The target is a bacterial acylphosphatase: MKHLNIKIFGFVQGVNFRFFVEQKASELGIKGFVRNEPDGTVYVEAEAPDETLNKFVEFCKRGPTFAGVENTEIKESKFEHFSTFEIIG

The starting binder is a nanobody, numbered sequentially along its chain: EVQLVESGGGVVQPGGSLRLSCAASGFTISDYDMYWYRQAAGIERELIASISDYGIINYVKSVKGRFTISRDNSENTMYLQMNSLRAEDTGLYYCAKERDSSDRPPGGGIDAYLYWGQGTLVTVSS

This is the structural model for those sequences.
């Protein structure tokens, strides 16, 4: 079990990105959250086994059809023990 | 009670302009991602423009440079200025609000994530 912090850059707000992420998290059994950030990015924290997180990261890098993902920043951090996956904000 | 009331639709010649309004009540428009969708006859609704809760604006390619989304927080109203209209812009135009997580029906598709207005008709014909 790992904890990833994922910051997603590009044309990513107002394109249903958070709903896309929440749907993929539910399909993969990932816990955490997703939110819009004031700087125009989408921010995700996700907890799952390594192989599951690798699949999830690939979905985040692609995004939904109308998004334009330009870059992602990924950082491993302390396991927080999330019990759900939530859209925040 | 949440309401979205679109207005400003009408009949216009190609090359013309229209301004659509989406008057919102029951919530503060700047707290949510807000969207304009359109639906041509026999086709599913398509996203055309959006403004996020942080004011980040996006357009699809087919309208970029011709349409301008904006909002007036003091009037709690979102706008779509449509210039250089074409016949393919004909359709029913909807504004939509991102639903609160407490307001979403379980297991739904895009309709579970968006609250829709009634729509306003735009017809572009010579």
């Amino acid at each position: 079990m790992k904890h990833l912090n994922i910051k997603i850059f590009g044309f990513v707000q107002g394109v249903n990105f958070r709903f896309f992420v929440e749907q993929k998290a539910s399909e993969l059994g990932i816990k955490g959250f997703v939110r819009n950030e004031p700087d125009g990015t989408v921010y995700v924290e996700a907890e799952a086994p390594d192989e599951t997180l690798n699949k999830f990261v690939e979905f985040c890098k692609r995004g939904p059809t109308f998004a334009g993902v330009e870059n992602t920043e990924i950082k491993e951090s302390k396991f927080e023990h999330f019990s759900t996956f939530e859209i925040i904000g | 009670e949440v309401q979205l009331v679109e207005s400003g639709g009408g009949v216009v010649q190609p090359g013309g302009s229209l301004r659509l309004s989406c008057a919102a009540s029951g919530f503060t428009i700047s707290d949510y991602d807000m969207y304009w969708y359109r639906q041509a006859a026999g086709i599913e609704r398509e996203l055309i423009a959006s403004i996020s809760d942080y004011g980040i604006i996006n357009y699809v390619k087919s309208v970029k440079g011709r349409f301008t989304i904006s909002r007036d927080n003091s009037e709690n109203t979102m706008y779509l200025q449509m210039n250089s209209l074409r016949a393919e812009d004909t359709g029913l135009y909807y504004c939509a609000k991102e639903r609160d997580s407490s307001d979403r029906p379980p297991g739904g598709g895009i309709d579970a994530y968006l609250y829709w207005g009634q729509g306003t008709l735009v017809t572009v014909s010579s």

Every structure and binding outcome described here comes from computation rather than experiment.

Trial 1 makes the binder mutations Y35→S/S50→H. Y35, in CDR1, rests against target G14 and N16 and hydrogen-bonds to the latter, while S50, in CDR2, bonds to the backbone of G14. The thing to know about this pair is that it greatly weakens the predicted interaction. No reliable binding arrangement emerges, perhaps because histidine is too bulky so near the target backbone. The starting design remains the baseline.

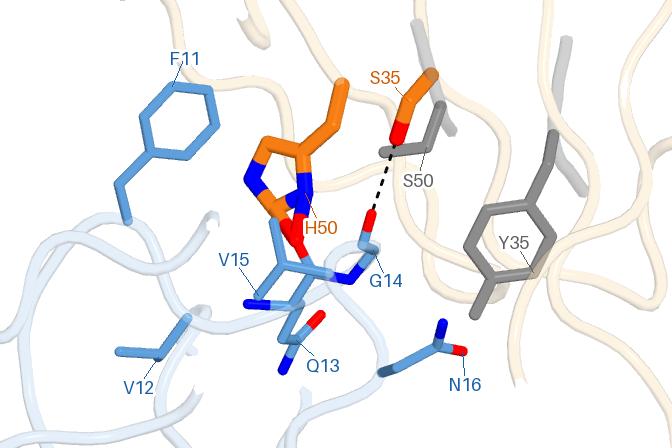
Y35→S/S50→H near target G14 and N16, with old side chains gray, new ones orange and target residues blue. Dashes in these pictures mark polar contacts in a single prediction; only those that persist from model to model count as bonds in the text.

Trial 2 tests D33→Y/S50→L. Like S50, D33 of CDR1 bonds to the backbone of target G14, and it also makes a salt bridge with R18 and a hydrogen bond to N36. The pair probably leaves the binder holding far less tightly, by prediction, and is discarded. The complex is uncertain, but lost charge and added bulk are both plausible causes.

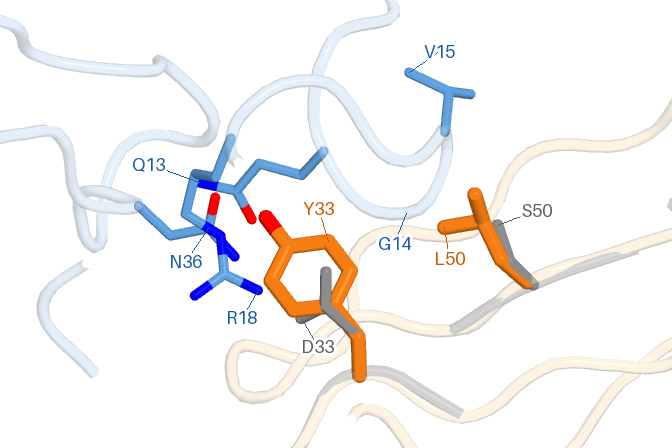
D33→Y/S50→L laid onto the earlier design's pose, beside target G14, R18 and N36.

Trial 3, S50→G/Y54→K, alters that same serine and a CDR2 tyrosine lying against target N36, E37 and P38. Predicted binding afterward: about unchanged, so the baseline stands. G50 only grazes target G14, while K54 keeps the tyrosine's partners and adds Q13. Binder D33 loses its bond to G14, but framework L47 gains contact with target V15, so gains may offset losses.

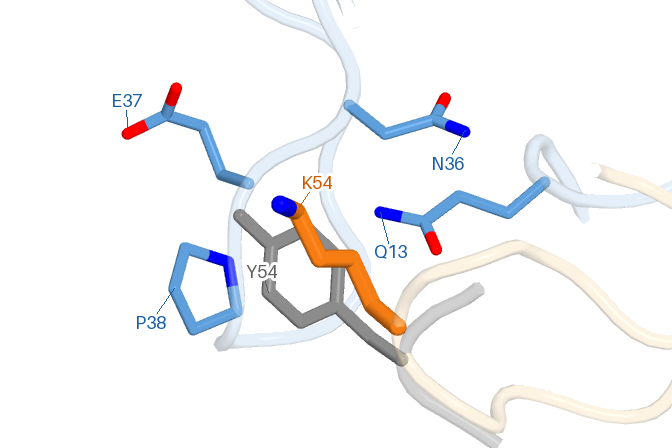
Y54→K beside target Q13, N36, E37 and P38.

Trial 4 is D33→Q alone, placing a neutral amide at the position that engages target G14, R18 and N36. The main point is that it weakens the modelled interaction and is not kept. Glutamine preserves both hydrogen bonds but loses the salt bridge. Although binder R104 gains a bridge to target E22, a negative charge facing R18 appears to matter more.

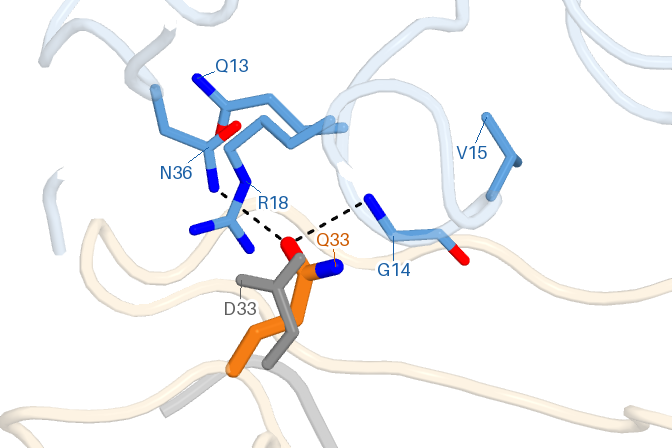
D33→Q beside target G14, R18 and N36.

Trial 5 makes P105→G/L114→F in CDR3, where P105 has no lasting target contact and L114 just brushes target N16. The binder is expected to hold less tightly, and both mutations are dropped. No dependable contacts are available to explain this, though glycine could loosen the loop or phenylalanine crowd N16.

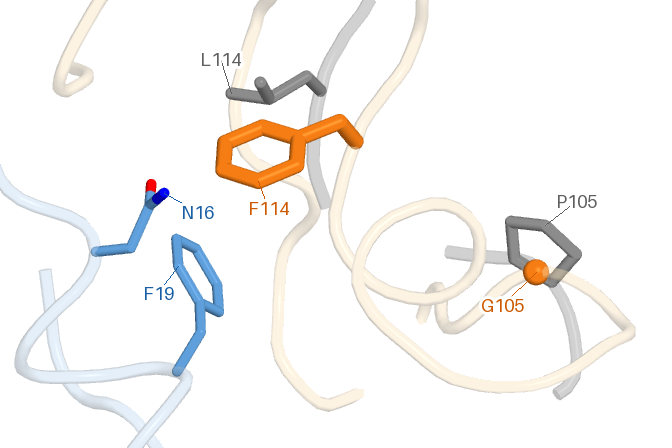
P105→G/L114→F with target N16 and F19.

Trial 6 introduces Y54→R/I56→S. Y54 covers target N36 through P38, and its CDR2 neighbor I56 sits against target Q13 and G40. Computed binding after the change: sharply reduced, and the baseline stays. The binder has no well-defined placement, possibly because a small polar serine cannot replace isoleucine's packing, although the two mutations are not separated here.

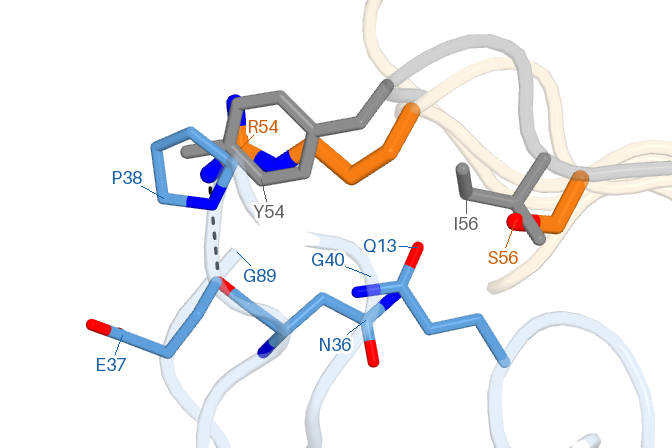
Y54→R/I56→S near target Q13, N36, P38 and G40.

Trial 7, N58→E, replaces a CDR2 asparagine that bonds to the backbone of target Q13 and touches V15. What matters is that it greatly weakens the predicted interaction, so N58 stays. No trustworthy complex results. Glutamate is longer, charged and unable to donate a side-chain hydrogen bond, which may suit this stretch of backbone poorly.

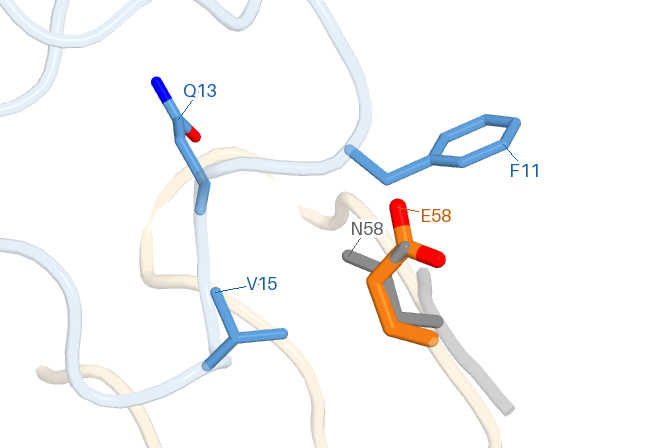
N58→E beside target F11, Q13 and V15.

Trial 8, Y54→N/Y113→M, removes the ring beside target N36 through P38 and a CDR3 ring that lies against target F19 and I87 and hydrogen-bonds to E22. In the model, this probably leaves the binder attached far less tightly, and the pair is set aside. The binding geometry is unresolved; losing two broad aromatic surfaces is a reasonable explanation.

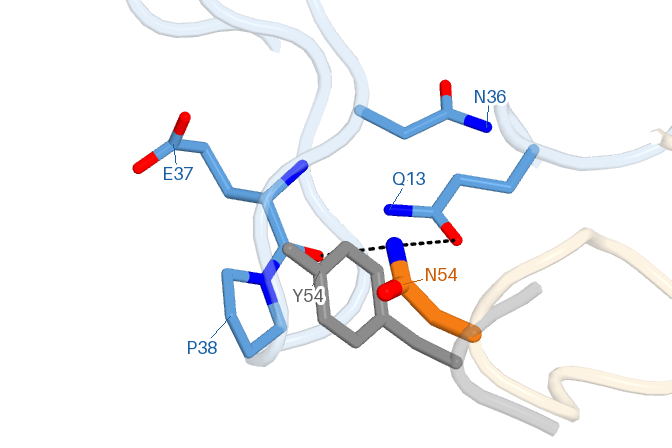
Y54→N beside target N36, E37 and P38.

Trial 9 combines S52→T/L114→N. S52, in CDR2, touches and hydrogen-bonds to target Q13, while L114 scarcely reaches target N16. Predicted binding afterward: improved, and this design becomes the baseline. T52 keeps the packing but loses the bond, and binder D33 loses its bonds to target G14 and N36. However, binder N114 and E98 both now bond to N16, and binder Y37 and S101 meet target F66 and I87, respectively. Better polar pairing around N16 may outweigh the losses.

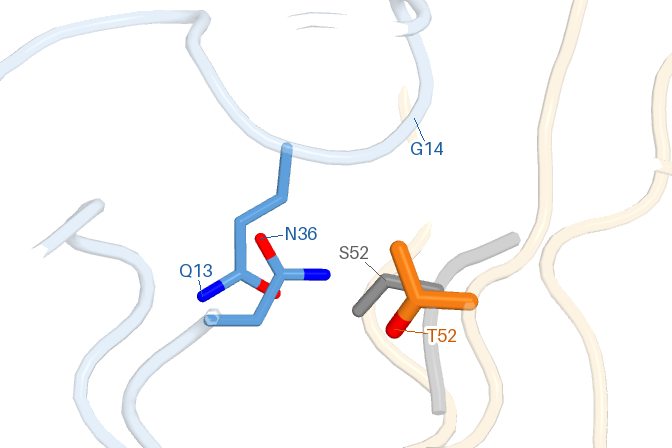
S52→T beside target Q13, G14 and N36.

Trial 10, E98→R, reverses the charge of a CDR3 residue that bridges to target R18, bonds to N16 and touches F19. The thing to know is that it severely weakens the computed interaction and is not adopted. No convincing complex is found, presumably because two arginines now repel where opposite charges had paired.

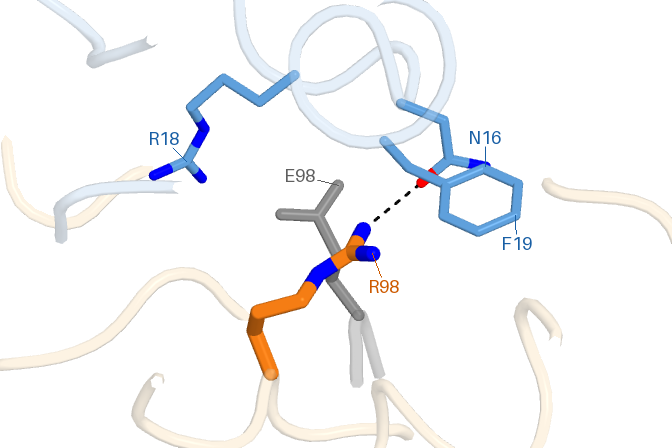
E98→R beside target N16, R18 and F19.

Trial 11 tests Y54→R/S101→Q. Y54 still lies along target N36 through P38, and S101 of CDR3 touches target I87. The binder probably holds more tightly, according to the prediction, and both mutations carry forward. R54 only skims the tyrosine's partners, but Q101 contacts target E22 and I87 and hydrogen-bonds to the backbone of F85 and I87. The longer amide's reach is a likely contributor, though it is not tested alone. Arginine's acceptance here also casts suspicion on I56→S in trial 6.

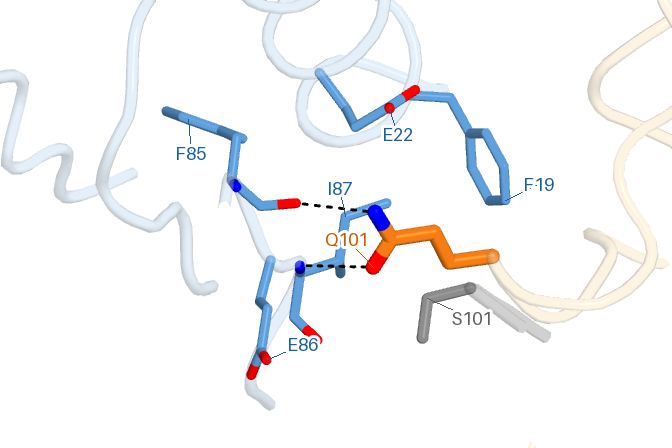
S101→Q beside target E22, F85 and I87.

Trial 12 makes Y35→G/G108→N. Y35 now touches target G14 and bonds to both the backbone and side chain of N16, while G108 of CDR3 hardly meets target Q23. Modelled binding after this pair: improved, giving a new baseline. G35 makes no persistent contact, but N108 lies against Q23 and hydrogen-bonds to it. Binder D33 recovers its bond to G14, and binder I110 reaches target F66. These gains may repay the tyrosine's removal, which suggests that histidine was the larger problem in trial 1.

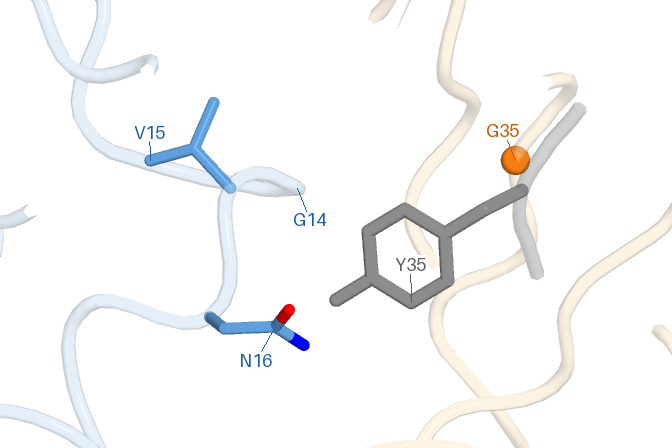
Y35→G beside target G14, V15 and N16.

Trial 13, T52→D, puts a carboxylate where threonine rests against target Q13. The essential result is a much weaker predicted interaction, and the baseline is retained. The complex is too uncertain to show why, but another acid close to binder D33 and D53 may be costly to bury.

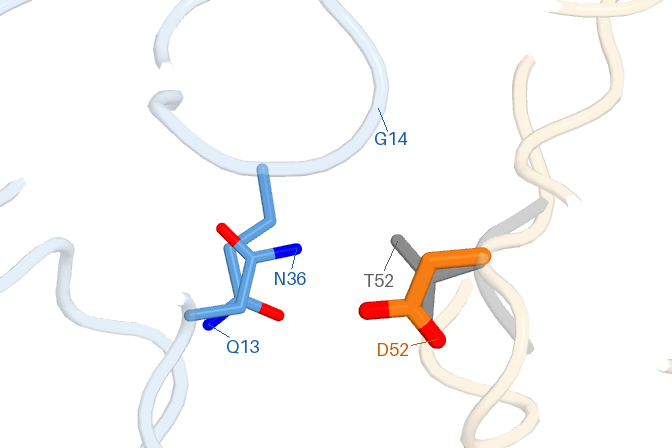
T52→D beside target Q13, G14 and N36.

Trial 14, T52→S, returns that same neighbor of target Q13 to its starting identity. This is expected to leave the binder holding more tightly, and it becomes the baseline. Serine restores the hydrogen bond to Q13, binder D33 and D53 both bond to target N36, and D53 gains a salt bridge with R18. Threonine's extra methyl group may have disturbed this network. By inference, the gain in trial 9 owes more to L114→N.

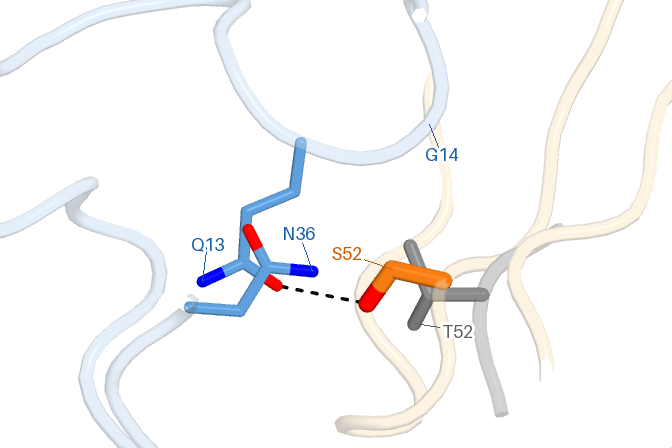
T52→S beside target Q13, G14 and N36.

Trial 15 introduces D33→L/S50→N. Both old residues bond to the backbone of target G14, and D33 also engages R18 and N36. Predicted binding afterward: greatly reduced, so neither is kept. No reliable arrangement emerges. As in trial 2, removing the charge at 33 while enlarging 50 seems to suit this site poorly.

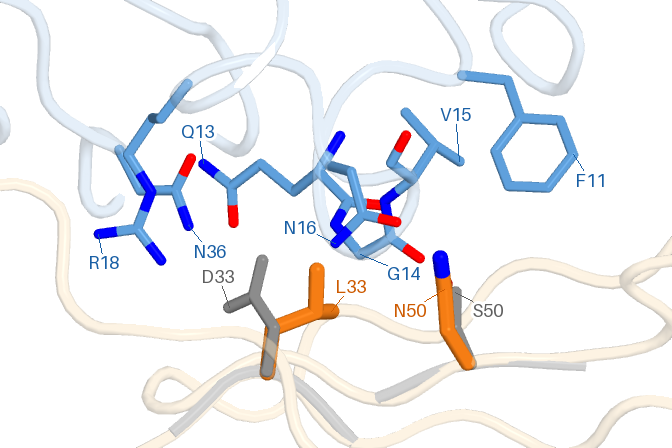
D33→L/S50→N laid onto the earlier design's pose, near target G14, R18 and N36.

Trial 16 tests R54→K/N114→R. R54 by now rests against target Q13, N36 and P38, and N114 bonds to target N16. The thing to know about this pair is that it greatly weakens the modelled interaction and is discarded. R114 still bonds to N16, but K54 loses Q13, binder E46 leaves target F66, and binder S50 and N58 lose their bonds to the target backbone. Since lysine at 54 is tolerated in trial 3, the long arginine at 114 may be shifting the interface.

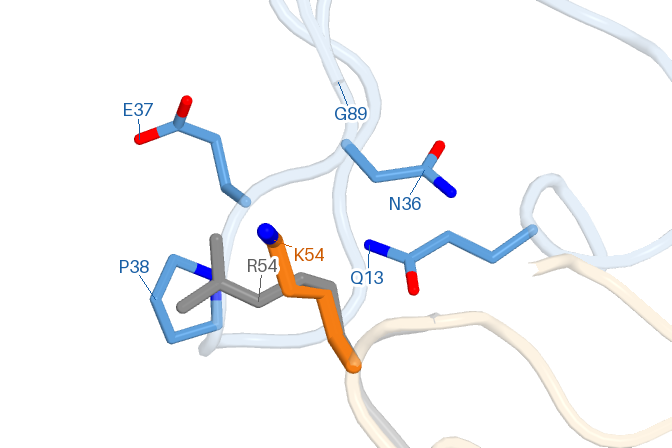
R54→K beside target Q13, N36 and P38.

The best design overall comes from trial 14. It carries Y35→G/Y54→R/S101→Q/G108→N/L114→N and is predicted to bind far better than the start, with a confidently modelled interface.

Its sequence is: EVQLVESGGGVVQPGGSLRLSCAASGFTISDYDMGWYRQAAGIERELIASISDRGIINYVKSVKGRFTISRDNSENTMYLQMNSLRAEDTGLYYCAKERDQSDRPPGNGIDAYNYWGQGTLVTVSS

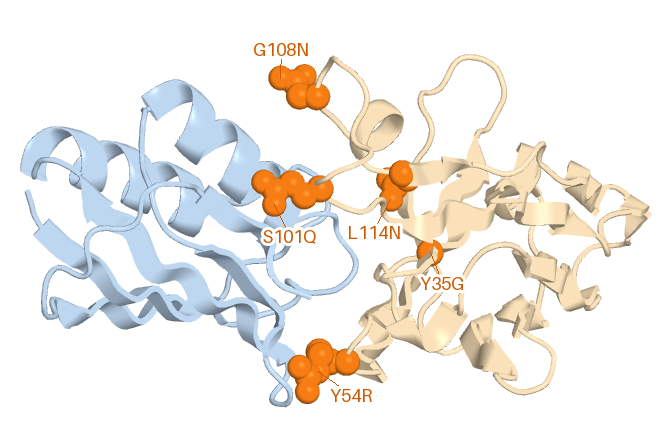
The whole final complex, with the target pale blue, the binder pale orange and side chains that differ from the start as orange spheres.

The predictions favor a binder that meets target R18 with acids, at binder positions 33, 53 and 98, and lines the target's Q13 to N16 loop with compact, neutral hydrogen-bonding groups: serine at 50 and 52, asparagine at 58 and 114. The favored designs also carry glutamine at 101, reaching the backbone of target F85 and I87, and asparagine at 108, facing target Q23. Packing surrounds this polar center, with binder I56 against target Q13 and G40, binder Y113 against target F19, and binder Y37, L47 and I110 against target F66. Positions 35 and 54 can do without their tyrosines.

The predictions disfavor removing or reversing the charges facing R18 and placing acids at binder positions 52 or 58. With less certainty, because the evidence comes from paired mutations, they also argue against enlarging 50, putting bulky side chains at 114, and giving up the packing at 56 or 113.